# Mutating a nanobody against a bacterial TIGR02647 family protein

The target is a bacterial TIGR02647 family protein: MAFNADLVAELEILLLFNLDNGQEGLKIHHDAASSAVAAAGRLHDKGLITLPDGGYLTRLGHEAAEHAQSLKTILTTGKAL

The starting nanobody, numbered sequentially like the target, is: QVQLVESGGGLVQAEGSLRLSCLVSGDFSNYLNMGWYRQAPGKQREFVARISVLDLTDYADSVRGRFTISKDNSKKTLYLQMGSLQPEDTAVYYCRLYSRGSYWGQGTQVTVSS

Predicted starting complex, target first:
């Protein structure tokens, strides 16, 4: 399966970031769903976010978030951004 | 298009509670997350809370543990339950719908007296 549950959980976090304001960041609290906590850790290990529980998007993380948010919008609406 | 209308603001004493509502009209099915922001006089608008389509939540440190964001998709409504309110929480509260751009409501005033 091309998108396993772990990758889907990572994508869900990338959909939360406010791409209009990079200074806003985010934080996945330790008592959130365990799948979300673990997914944040994996995003950090891949160099996509600055902290194990969130923080800010890196350069590569911003690229990933732009693609994820754009793809979600296209698949949901059938329209480009 | 999408329109957002906030309600539930008002004057409340310190340590009190308020529940804000944000009614969404128009195309509700196309969003990435929704949230609440606030702006006090003379300050920049700041993030308060957000919620994903699948109910993953995130809060500003200043409100975590006191505020709870939730939504009811059947009513097209976003909520902010505010507890343990302090004078520093006094602001205009704005609802936001994020879909690779932002739609904003007009805001609702919350005033917390000491």
């Amino acid at each position: 399966m091309a998108f396993n549950a772990d990758l889907v959980a990572e994508l869900e976090i990338l959909l939360l970031f406010n791409l209009d304001n990079g200074q806003e960041g985010l934080k996945i609290h330790h008592d959130a769903a365990s799948s979300a906590v673990a997914a944040a850790g994996r995003l950090h290990d891949k160099g996509l976010i600055t902290l194990p529980d969130g923080g800010y998007l890196t350069r590569l993380g911003h690229e990933a978030a732009e693609h994820a948010q754009s793809l979600k919008t296209i698949l949901t609406t059938g329209k480009a951004l | 298009q999408v329109q957002l209308v906030e309600s539930g603001g008002g004057l409340v004493q310190a340590e009190g509670s308020l529940r804000l509502s944000c009614l969404v009209s128009g195309d509700f099915s196309n969003y990435l997350n929704m949230g609440w922001y606030r702006q006090a006089p003379g300050k920049q608008r700041e993030f308060v809370a957000r919620i994903s389509v699948l109910d993953l939540t995130d809060y500003a440190d200043s409100v975590r543990g006191r505020f709870t964001i939730s939504k009811d998709n059947s009513k097209k409504t976003l909520y902010l339950q505010m507890g343990s309110l302090q004078p520093e929480d006094t602001a205009v509260y704005y609802c936001r719908l994020y879909s690779r751009g932002s739609y904003w409501g007009q805001g609702t005033q919350v005033t917390v007296s000491s």

All structures and mutation effects here are inferred from computer predictions, not measured.

## CDR2 and its neighbouring loops

The L54P/G101D design is predicted to be a far worse binder than the running best, the starting nanobody. Originally, L54 in CDR2 rests against target E12, and G101 in CDR3 grazes target D20. The variant has no reliable placement. Proline may distort CDR2, or the aspartate may repel D20.

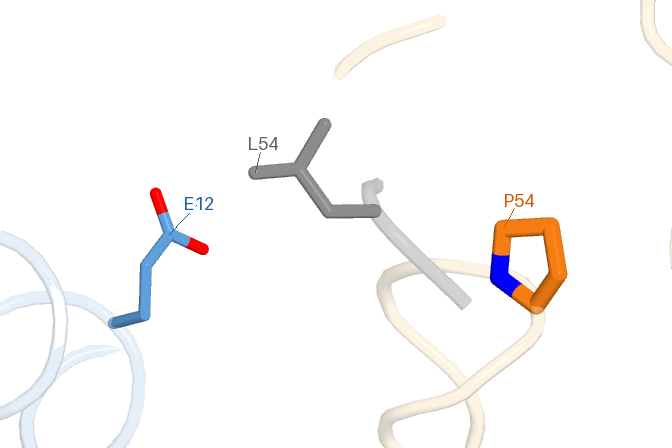
L54P overlaid on the earlier pose near target E12, with the old side chain gray, the new one orange and target residues blue. Throughout, dashed lines are the polar contacts of just the one model drawn; the text counts only contacts that most of the models share.

The binder bearing N30Y and D58W is expected to engage much less tightly than the running best. N30 in CDR1 normally touches target T77, while D58 in CDR2 meets target L26 and hydrogen-bonds to the K27 backbone. No convincing complex forms, perhaps because one or both rings are too bulky.

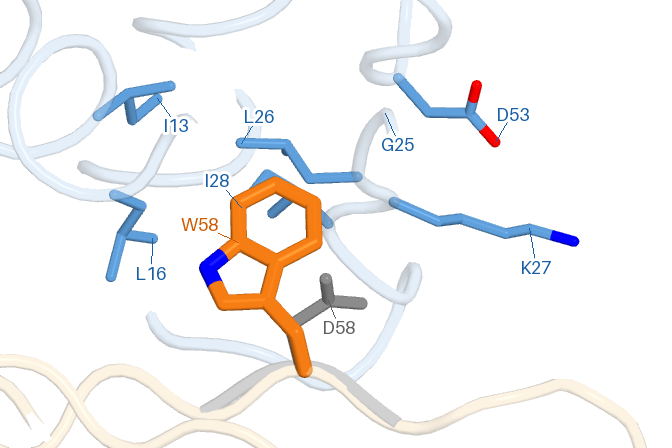
D58W overlaid on the earlier pose, near target L26, K27 and I28.

Against the running best, S102T likely ties on predicted binding. In CDR3, a glancing contact with target D20 becomes a hydrogen bond, and binder R96 gains a salt bridge to D20. These additions bring no evident benefit, so S102 stays.

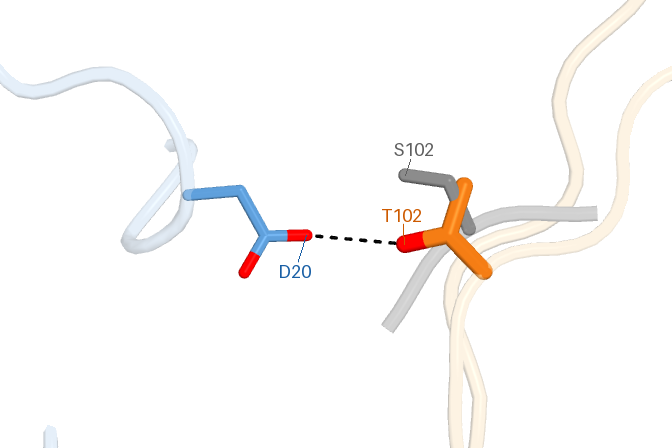
S102T beside target D20.

For R50H with S52R, the computed consequence for complex formation is a large loss. In the unchanged CDR2, R50 pairs with target E24 and bonds to the G25 backbone, while S52 sits against target L16. The variant cannot be placed confidently. Histidine probably gives up the salt bridge, and arginine may crowd L16.

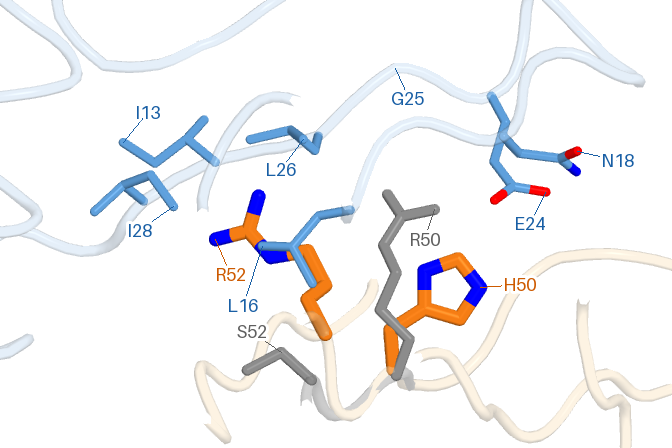
R50H and S52R overlaid on the earlier pose, near target L16, E24 and G25.

With S52Y and R100S, the modelled interaction is severely undermined, leaving no dependable pose. Tyrosine may not fit where S52 meets target L16, and serine lacks the reach that lets R100 in CDR3 lie against target Q69 and L81. Either could be responsible.

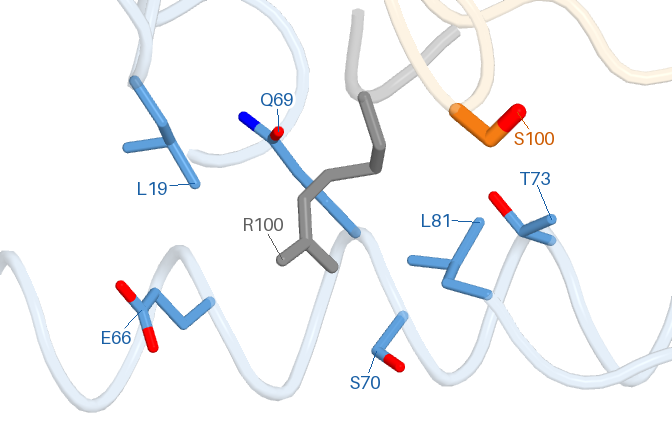
R100S overlaid on the earlier pose, near target Q69 and L81.

The predicted outcome for Y31F with R100Q, compared with the running best, is a heavy loss. Y31 in CDR1 only brushes target K72, whereas R100 leans on target Q69 and L81. The new pose is uncertain. Losing arginine is again a suspect, but it is never tested alone.

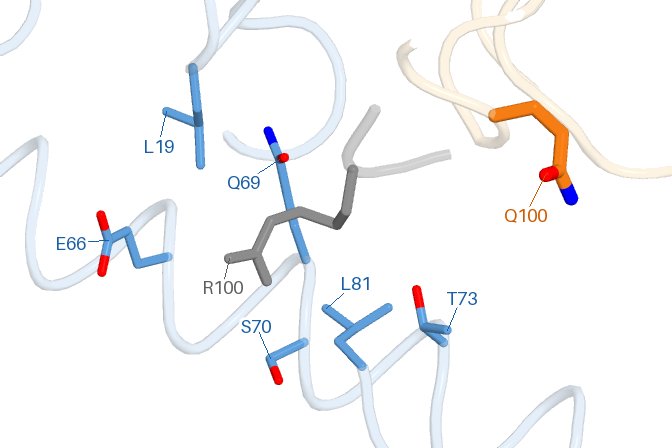
R100Q overlaid on the earlier pose, near target Q69, T73 and L81.

## The target surface from E12 to K27

The L56F/D58S design is predicted to be a better binder than the running best, and both mutations carry forward. Where L56 touched target L16, I28 and A36, F56 lies across the helical residues A9, E12, I13, S35 and A36, a patch that may suit a broad ring. S58 keeps the bond to the target K27 backbone but leaves L26. Binder S52 and the L54 backbone also gain hydrogen bonds to target E12, as does the binder's Y59 backbone to target H29.

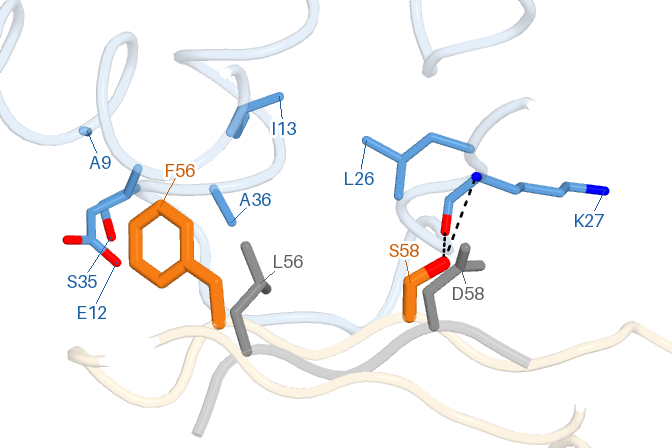
L56F and D58S among target A9, E12, I13, L26, K27, S35 and A36.

The binder bearing N30V and L54D is expected to hold the target far less tightly than the running best. Valine cannot reproduce the side-chain hydrogen bond from N30 to target T76, and aspartate brings negative charge to where L54 rests on target E12. With no trustworthy pose, both explanations are tentative.

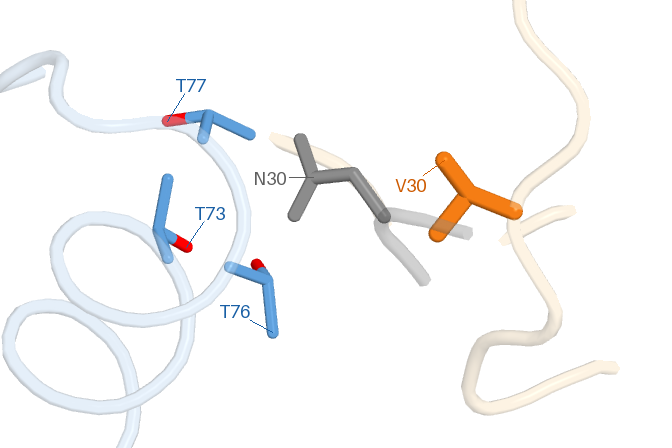
N30V overlaid on the earlier pose, near target T73, T76 and T77.

Against the running best, N33D with Y98V likely loses badly on predicted binding. N33 in CDR1 bonds to the target backbone at L15 and L16, and Y98 in CDR3 bonds to target Q69 and the L19 backbone. The variant finds no clear binding position, possibly because neither new side chain can donate a hydrogen bond.

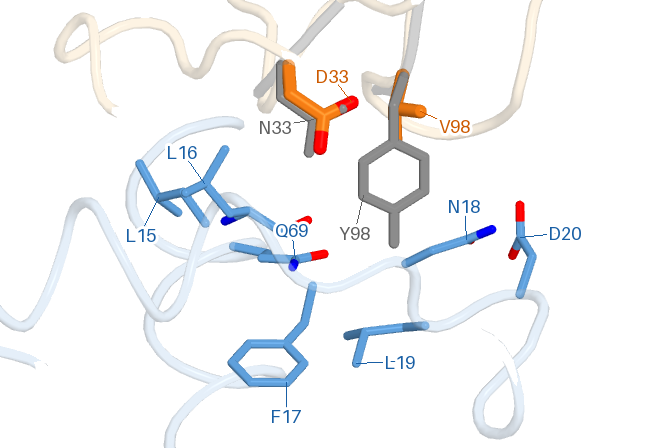
N33D and Y98V overlaid on the earlier pose, near target L15, L16, L19 and Q69.

N33R with R50K brings a computed gain in complex formation and becomes the running best. R33 bonds to target Q69 and the L15 and F17 backbone. K50 preserves arginine's contacts, including the salt bridge to target E24. Binder R100 gains packing against target T73, T77 and K79, while binder D61, R96 and Y98 lose polar links to target K27, N18 and L19, respectively. This comparison alone cannot say which mutation helps.

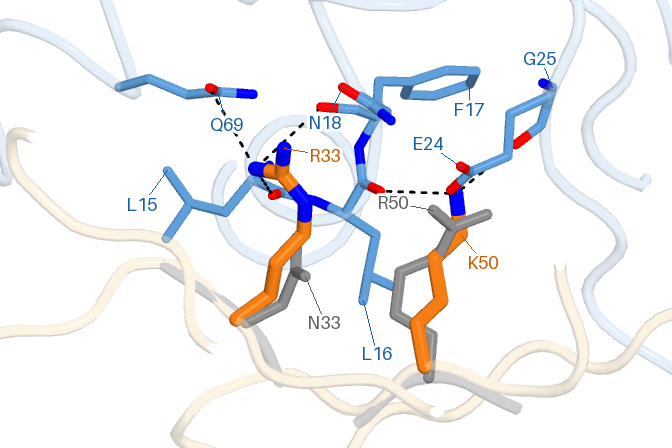
N33R and R50K among target L15, L16, F17, E24 and Q69.

On reverting through S58D, the modelled interaction is greatly weakened. Aspartate still touches target L26 and bonds to the K27 backbone, even adding packing against K27, but binder F56 loses target S35. Serine matters here, perhaps because a charge is costly so close to the target backbone.

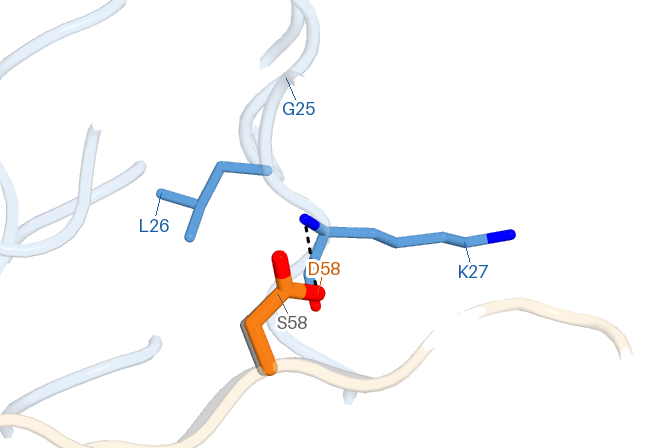
S58D beside target G25, L26 and K27.

## The tip of CDR2

The predicted outcome for V53E, relative to the running best, is a loss. Valine only skims target E12 and K72. Glutamate forms a salt bridge with K72 and a backbone hydrogen bond to E12, but puts like charges close together at E12. Binder Y31 and L32 also lose their hold on K72, so repulsion and displaced contacts may outweigh the new bonds.

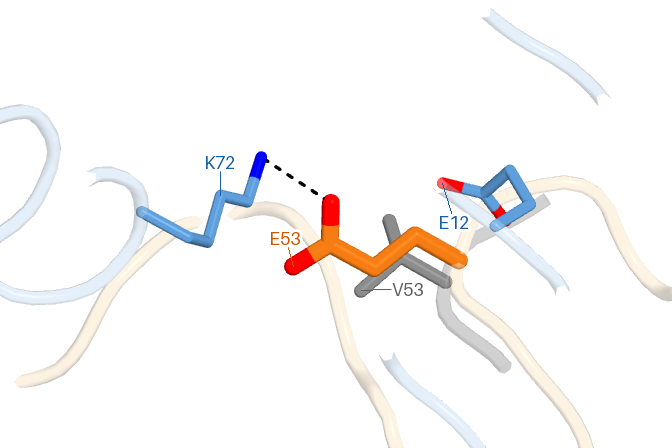
V53E with target E12 and K72.

The D55G design is predicted to be a much poorer binder than the running best. Neither residue touches the target consistently, although binder R33 loses its bond to target Q69, and binder R100 its bond to the target A80 backbone. Local contacts do not explain the drop; glycine may loosen the loop.

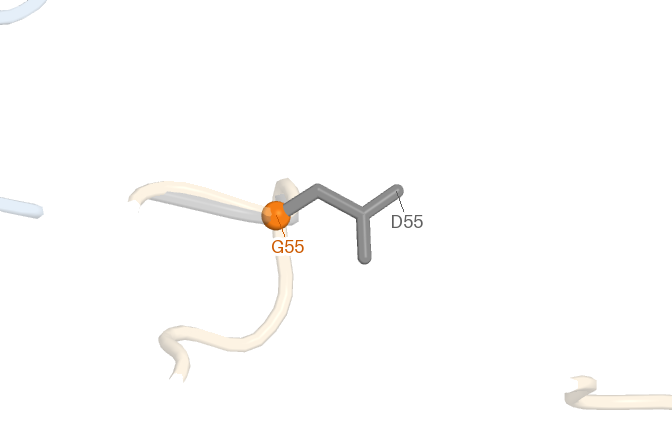
D55G, with no target residue close enough to draw.

## Around target L16 and Q69

The binder bearing R33N is expected to engage more tightly than the running best, and the reversion is kept. Asparagine gives up target F17 and Q69 and again bonds to the L15 and L16 backbone. The polar links from binder D61, R96 and Y98 return, though K50 loses its bond to target G25. This design differs from the L56F/D58S design only by R50K, which points to lysine as the source of the N33R/R50K gain.

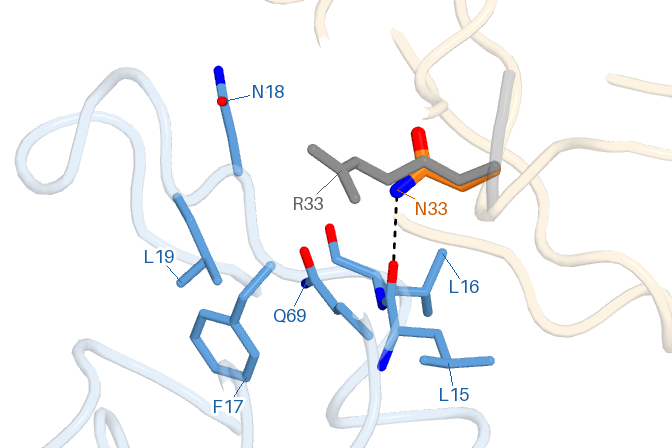
R33N among target L15, L16, F17 and Q69.

Against the running best, L32H likely loses by a wide margin in predicted binding. L32 in CDR1 nestles against target Q69 and K72, whereas histidine hardly reaches K72. Binder N30 also loses its packing against target T77, and binder N33 lets go of target L16. Leucine probably suits the nonpolar stems of Q69 and K72 and helps seat the loop.

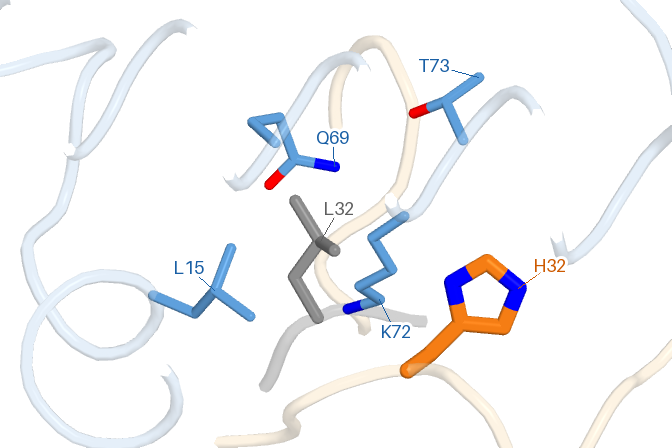
L32H near target L15, Q69 and K72.

Y98N makes essentially no computed difference to complex formation, and Y98 stays. The shorter asparagine gives up hydrogen bonds to target Q69 and the L19 backbone, only brushing F17 and Q69. A new bond from the binder's S29 backbone to target K72 may compensate, or tyrosine's contacts may contribute little.

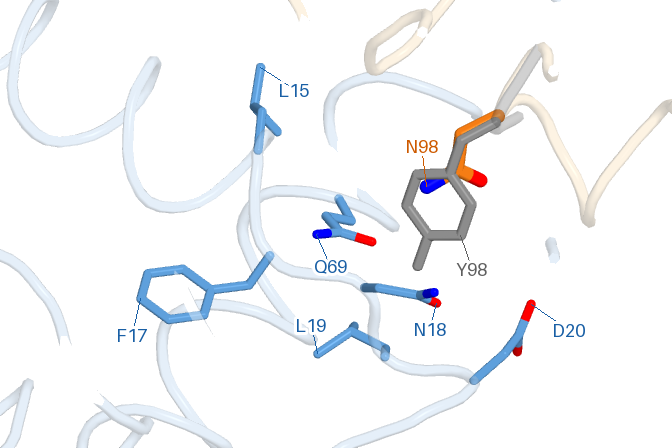
Y98N near target F17, L19 and Q69.

With N30D and K50D, the modelled interaction is sharply undermined, and no credible pose remains. In the running best, N30 meets target T76 and T77, while K50 contacts target L16 and pairs with E24. Reversing the charge opposite E24 is a plausible cause, though N30D may contribute.

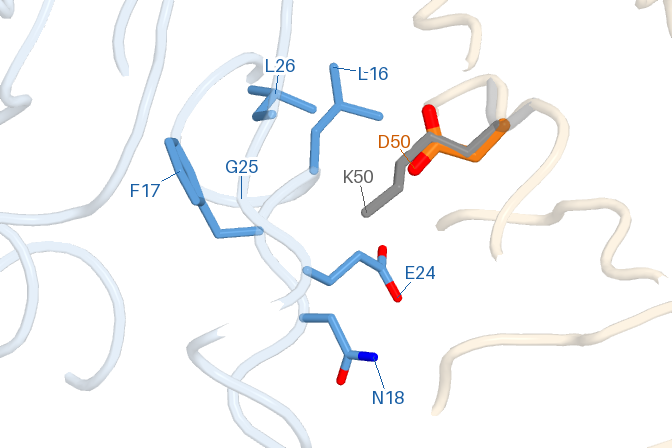
K50D overlaid on the earlier pose, near target L16 and E24.

## The interface as a whole

The best design overall carries R50K, L56F and D58S. It has a confidently modelled interface and is predicted to bind far better than the start.

Its sequence is: QVQLVESGGGLVQAEGSLRLSCLVSGDFSNYLNMGWYRQAPGKQREFVAKISVLDFTSYADSVRGRFTISKDNSKKTLYLQMGSLQPEDTAVYYCRLYSRGSYWGQGTQVTVSS

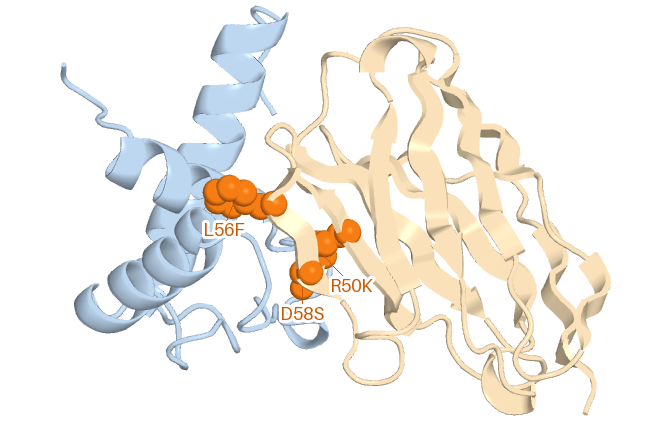
The final complex, with the target pale blue, the binder pale orange, and R50K, L56F and D58S as orange spheres.

In CDR2, the predictions favor a positive residue at binder position 50 facing target E24, with lysine preferred to arginine. They also favor a small, neutral serine at 58 beside the target K27 backbone, accompanied by phenylalanine at 56 on the helical patch, although F56 is never tested alone. In CDR1, they favor leucine at 32 against target Q69 and K72, and asparagine at 33 bonding to the target backbone. In CDR3, N98 and T102 are tolerated without benefit.

They disfavor acidic residues at binder positions 53 and 58, histidine at 32 and glycine in place of D55. Bulky residues at 52 and replacements for N30, L54 or R100 also look risky, though that evidence comes only from paired mutations.